# Sequence changes in a nanobody designed against a MerR family regulator

The target was a MerR family transcriptional regulator from Propionibacteriaceae.

Target sequence: MASTLGIDMGDKVKADVSNATATMTIGRLAEATGASARSLRHYEANGLISAERDSSDYRRYRTGTIERVQRIRRLLGAGFNLAEVAILLPCMDEDPERIDICPQVAGVVHEKLDALLSQSRELAQQRDQIRALIA

Starting nanobody, numbered sequentially along the chain: EVQLVESGGGLVQPGGSLRLSCAASDYISNFVLMGWYRQAPGKGREFVAAITINGDTAYADSVKGRFTISRDNSKNTVYLQMNSLRAEDTAVYYCAARRGVNSAYYYWGQGTQVTVSS

All structures and outcomes here were computed, with each verdict resting on a predicted interface and none on a laboratory measurement.

## Round 1: T52S

With T52S in CDR2, the nanobody ranked far lower than the starting design. Binder Thr52 had hydrogen-bonded to target Asn46 and packed against target Ala83, whereas the serine variant could not be placed on the target with confidence. Serine keeps the hydroxyl but lacks the methyl group, which suggests that nonpolar bulk mattered here. The starting sequence remained the working design.

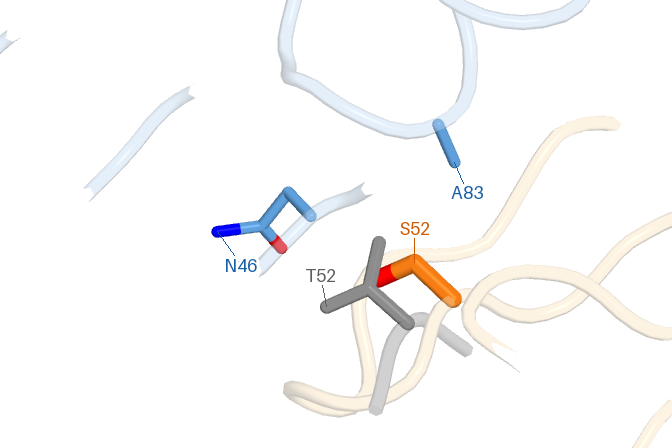
T52S beside target Asn46 and Ala83, with the old side chain in gray, the new one in orange and target residues in blue. Throughout, dashed lines are the polar contacts of just the one model drawn; some don't hold up in repeat predictions, and the text doesn't count them.

## Round 2: S103L

The CDR3 change S103L left the ranking essentially unchanged. Binder Ser103 had made no consistent contact, while leucine reached target Pro90. Elsewhere, binder Thr57 gained a backbone hydrogen bond to target Asn81, and binder Arg98 was no longer close to the like charge of target Arg68. These apparently favorable shifts brought no clear benefit, and the change was not kept.

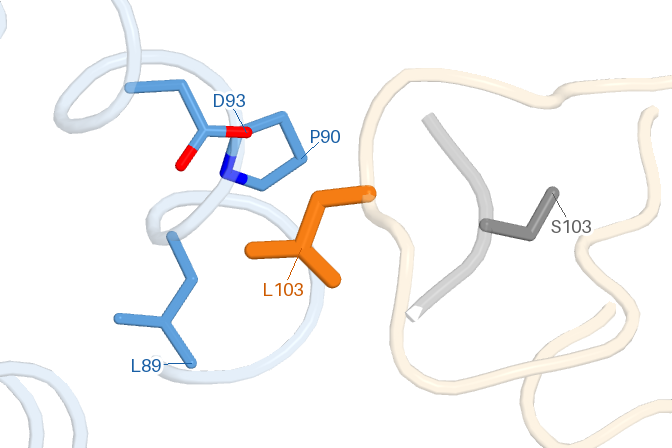
S103L near target Leu89, Pro90 and Asp93, with the old binder superimposed on the new pose.

## Round 3: A50S

A50S, in CDR2, was predicted to bind far worse. Binder Ala50 had only grazed target Ile87, and the variant gave no reliable complex. A hydroxyl beside that hydrophobic side chain may have been shielded from water without finding a hydrogen-bond partner. Alanine was retained.

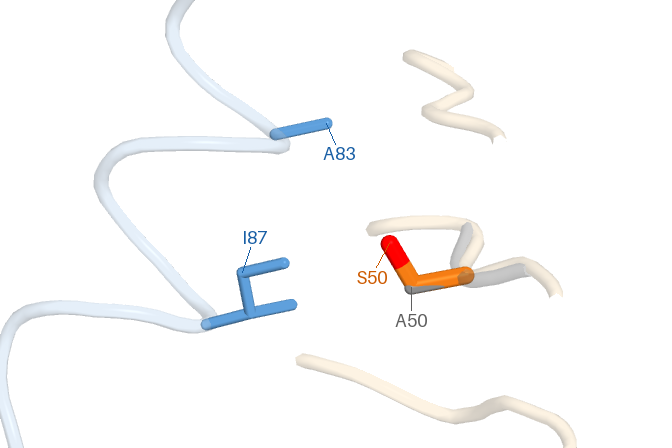
A50S near target Ala83 and Ile87, with the variant superimposed on the earlier pose.

## Round 4: I53Y and Y106I

Combining I53Y in CDR2 with Y106I in CDR3 made the modelled interface deteriorate sharply. Binder Ile53 had rested against target Asn46, and binder Tyr106 against target Pro90; afterwards the binding mode was uncertain. Tyrosine may have been too large at 53, or isoleucine a poor substitute for a ring against proline. The two effects could not be separated, and both changes were dropped.

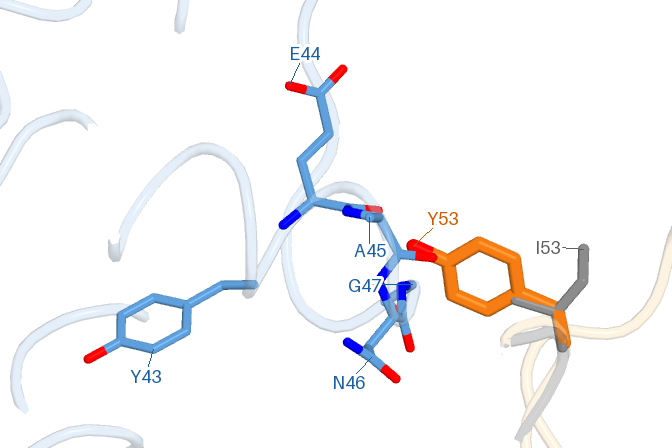
I53Y beside the target stretch from Tyr43 to Gly47, with the variant superimposed on the earlier pose.

## Round 5: L33T

The CDR1 variant L33T ranked far below the working design. Binder Leu33 had covered target Ala86 and Ile87, a nonpolar patch on a helix, and no dependable pose emerged with threonine. The shorter, more polar side chain probably covered that patch poorly, and leucine stayed.

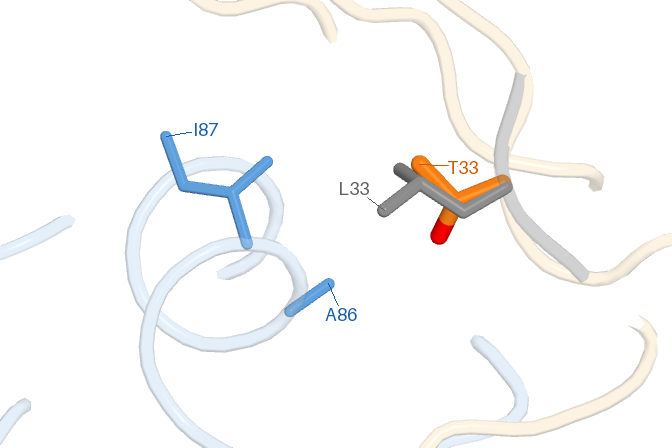
L33T next to target Ala86 and Ile87, with the variant superimposed on the earlier pose.

## Round 6: N54S and A58G

Two CDR2 changes, N54S and A58G, together gave a design predicted to bind worse. At binder position 54, packing against target Asn46 gave way to hydrogen bonds with it. Binder Ala58 had packed against target Ala83 and Glu84, but glycine only brushed Ala83.

Binder Asp56 and Thr57 gained contacts with target Leu82 and Asn81, respectively, while binder Tyr106 lost target Pro90 and binder Arg98 moved clear of target Arg68. The new hydrogen bonds may not have repaid the lost packing, although neither change was tested alone. Both were discarded.

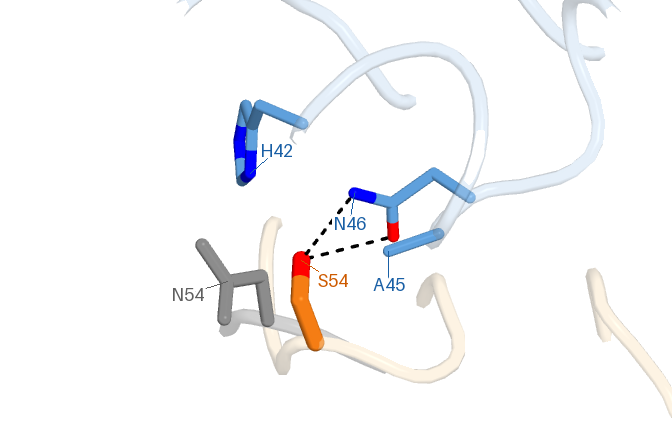
N54S beside target His42, Ala45 and Asn46.

## Round 7: V32I and R98F

The ranking fell steeply when V32I in CDR1 was paired with R98F in CDR3. Binder Val32 had lain against target Gly47. Binder Arg98, despite its proximity to target Arg68, had hydrogen-bonded to the backbone of target Ala86 and packed against target Pro90. The variant's position on the target was unresolved. Phenylalanine cannot make that side-chain hydrogen bond, and isoleucine may have crowded the glycine, so either could have been responsible. Neither was kept.

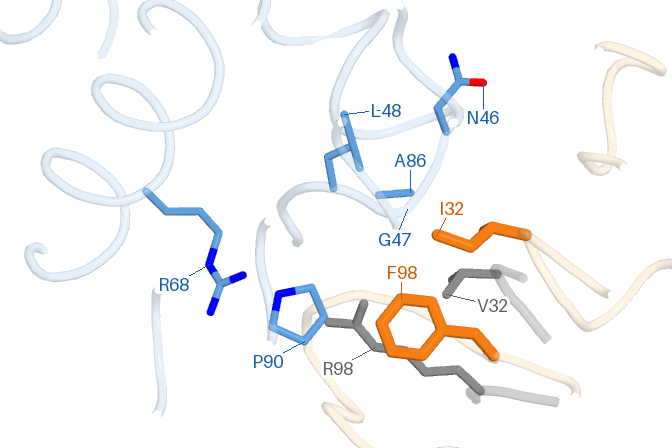
R98F and V32I with target residues including Gly47, Arg68, Ala86 and Pro90.

## Round 8: V32P, D56M and S103L

With V32P in CDR1, D56M in CDR2 and S103L in CDR3, the modelled interface improved. Binder Pro32 kept valine's contact with target Gly47 and may have stiffened its loop. Binder Asp56 had only skimmed target Asn46, Leu82 and Ala83, whereas methionine packed against target Asn81, Leu82 and Ala83. Binder Leu103 again reached target Pro90.

Binder Arg98 also left the vicinity of target Arg68, and binder Val101 lost its contact with target Gly47. Since S103L alone had been neutral, the gain probably involved another change or the combination. This triple variant became the working design.

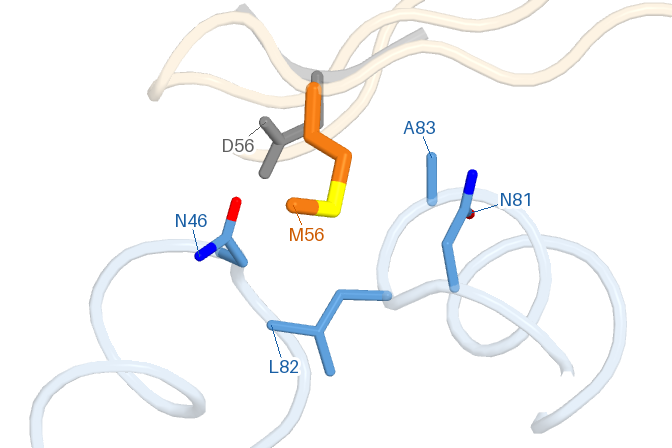
D56M with target Asn46, Asn81, Leu82 and Ala83.

## Round 9: G100T and A104D

Adding G100T and A104D to CDR3 produced a variant that ranked lower. Neither original residue had been in regular contact with the target. Binder Thr100 lightly touched target Gly47 and Ser50, while binder Asp104 came close to target Asp93, where like charges may have repelled in this pose. Binder Asn54 gained a hydrogen bond to target Asn46 and binder Lys64 met target Glu111, but binder Arg45 lost target Gln104. The cause was not isolated, and the pair was set aside.

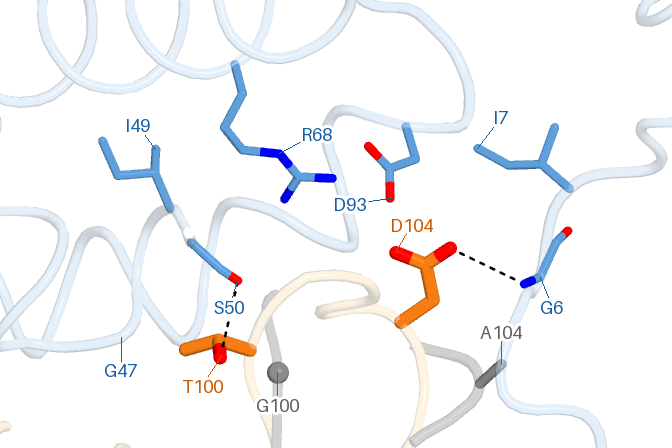
A104D and G100T near target Gly47, Ser50, Arg68 and Asp93, with the old binder superimposed on the new pose.

## Round 10: T52E

Predicted binding was far worse with T52E. Binder Thr52 had packed between target Asn46 and Ala83 while hydrogen-bonding to the former, and the glutamate variant found no well-defined placement. A carboxylate was probably costly to bury beside target Leu82, Ala83 and Ala86. Like serine, it pointed to a need for nonpolar surface here, and it was rejected.

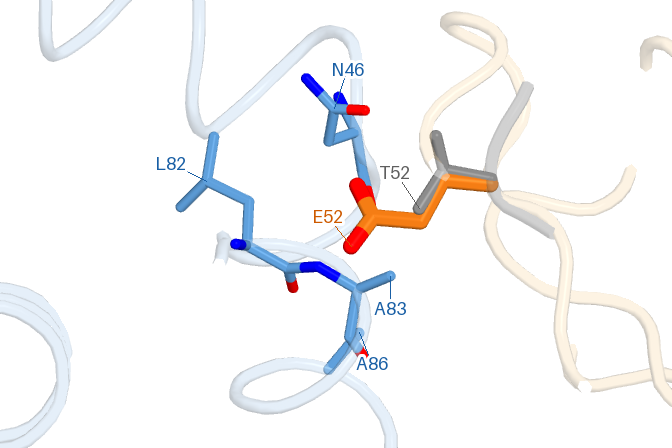
T52E among target Asn46, Leu82, Ala83 and Ala86, with the variant superimposed on the earlier pose.

## Round 11: P32D, A58V and R98T

The combination of P32D, A58V and R98T ranked far lower. No trustworthy complex remained to show what became of binder Pro32 on target Gly47, binder Ala58 on target Ala83 and Glu84, or binder Arg98 on target Ala86 and Pro90. Aspartate added charge at a packing contact, valine added bulk against a helix, and threonine lacked arginine's reach. Any of these might have contributed, and none was carried forward.

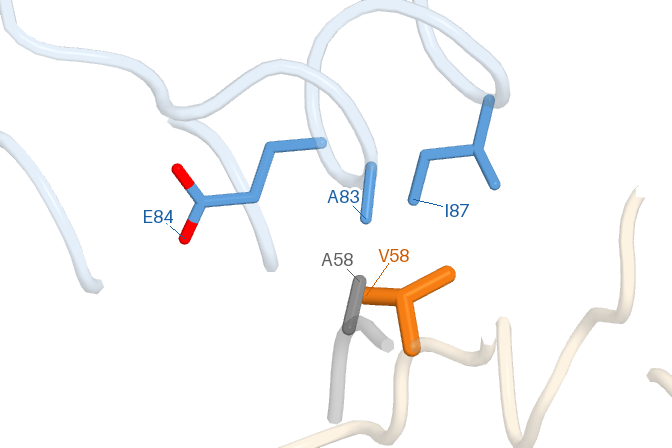
A58V beside target Ala83, Glu84 and Ile87.

## Round 12: L33N, N54F and R98N

A large deterioration of the modelled interface followed L33N, N54F and R98N. Binder Asn54 had sat loosely by target His42, Ala45 and Asn46, but the variant was too uncertainly docked to show whether phenylalanine fitted there. It also gave up binder Leu33's cover of target Ala86 and Ile87, and binder Arg98's hydrogen bond to the Ala86 backbone. The result was consistent with L33T, though blame could not be assigned. The working design stood.

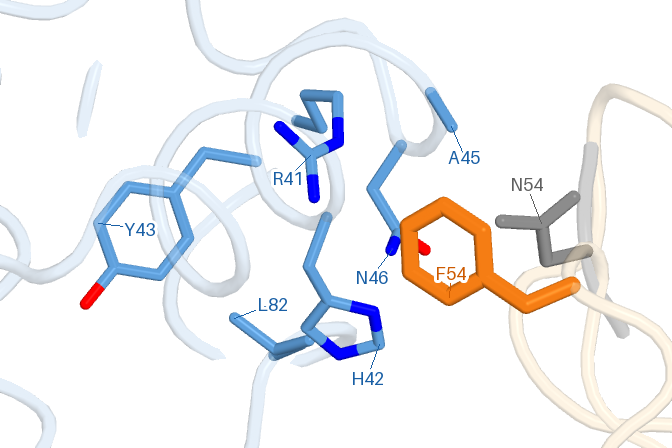
N54F among target residues including His42, Ala45, Asn46 and Leu82.

## Round 13: T52L and A104D

The variant carrying T52L and A104D was predicted to bind better. Binder Leu52 gave up threonine's hydrogen bond but kept the packing against target Asn46 and Ala83 and extended it to target Leu82. Binder Pro32, Ile53 and Asn54 all gained contact with Asn46, while binder Tyr37 and Arg45 lost target Gln104.

Binder Asp104, replacing an alanine without stable contacts, this time just brushed target Pro90. Leucine was thus the likelier source of the gain, in keeping with the poor showing of serine and glutamate, but it was not tested alone. Both changes entered the working design.

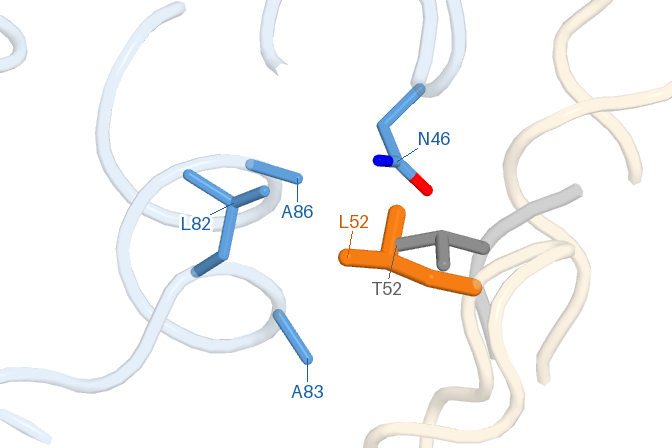
T52L among target Asn46, Leu82, Ala83 and Ala86.

## Round 14: M56D

M56D, which restored the starting residue, ranked higher. Binder Met56 had packed against target Asn81, Leu82 and Ala83. Aspartate kept the contacts with Asn81 and Ala83 and hydrogen-bonded to the backbone of Leu82, while binder Arg98 gained packing against target Ala86.

Carboxylates suit the exposed backbone amides at the start of a helix, which may explain the preference. The original aspartate had made only glancing contacts, so the intervening changes may have positioned it better. The reversion was adopted.

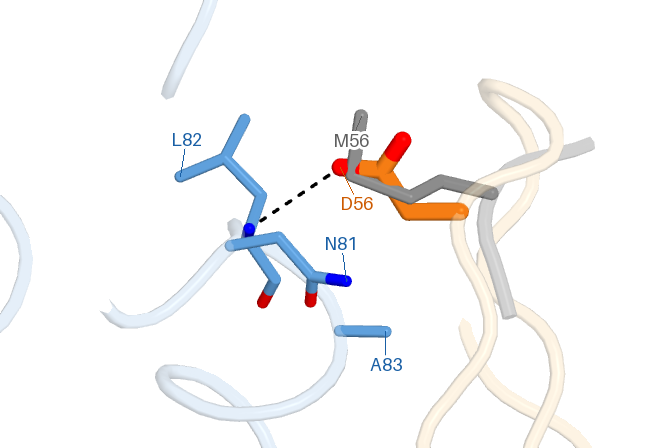
M56D beside target Asn81, Leu82 and Ala83.

## Round 15: G100T and V101T

G100T with V101T made no appreciable difference to predicted binding. Binder position 100 grazed target Gly47 with either residue. Binder Val101 had packed against target Gly47, Ile49 and Ser50 and made a backbone hydrogen bond to target Arg68, whereas threonine retained only a light touch on Ser50. Binder Arg98 also lost its packing against target Ala86. The contacts did not explain why these losses cost so little. The pair was not adopted.

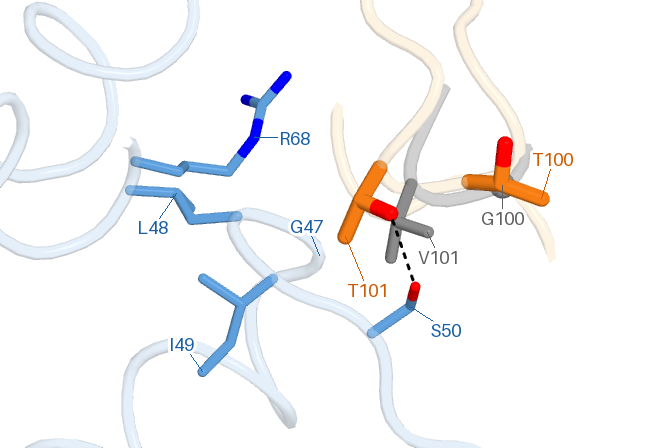
V101T and G100T near target Gly47, Ile49, Ser50 and Arg68.

## Round 16: G100T and N102H

With G100T and N102H, the design ranked about level with the working design. Binder Thr100 packed against target Gly47, which glycine had only grazed, and neither residue at binder position 102 engaged the target consistently. Binder Leu103 gained target Ile49, and binder Asp104 formed a salt bridge with target Arg68. However, binder Val101 lost target Ile49 and Ser50, and binder Arg98 lost packing against target Ala86. Gains and losses may have cancelled, and neither change was kept.

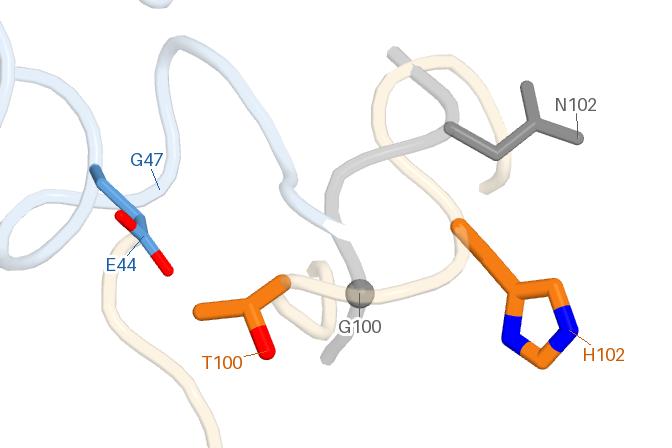
G100T and N102H with target Glu44 and Gly47.

## The final design

The best design was that of round 14, which differed from the start by V32P, T52L, S103L and A104D. It ranked far higher than the starting nanobody, and its interface was predicted with confidence.

Final sequence: EVQLVESGGGLVQPGGSLRLSCAASDYISNFPLMGWYRQAPGKGREFVAAILINGDTAYADSVKGRFTISRDNSKNTVYLQMNSLRAEDTAVYYCAARRGVNLDYYYWGQGTQVTVSS

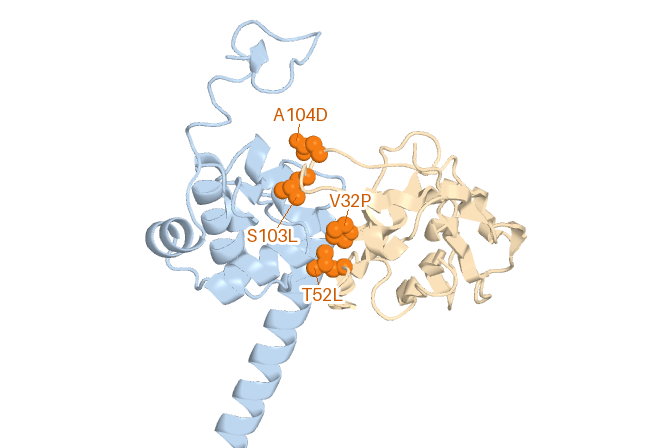
The final complex, with the target in pale blue, the binder in pale orange and side chains that differ from the start as orange spheres.

## What the predictions favored against this target

The predictions favored close packing around target Asn46 and the helix from Leu82 to Ile87. On the binder, this meant a nonpolar side chain at 52, with leucine in the best design, hydrophobic Leu33, small Ala50 and Ala58, and Pro32, Ile53 and Asn54 gathered around target Asn46. Binder Asp56, preferred over methionine, and Arg98 supplied hydrogen bonds to the target backbone at Leu82 and Ala86.

In the framework, which was never varied, binder Phe47 covered target Ile87, Val105 and Val108, and binder Lys64 formed a salt bridge with target Glu111. Binder Val101 and Leu103 added contacts around target Arg68, but positions 100 to 103 appeared tolerant, and the value of Asp104 remained uncertain.

The predictions argued against serine or glutamate at binder position 52, a hydroxyl at 50, and a shorter, polar residue at 33. Replacing Arg98, resizing Ala58 or placing aromatic rings at 53 or 54 also accompanied lower rankings, though only ever alongside other changes.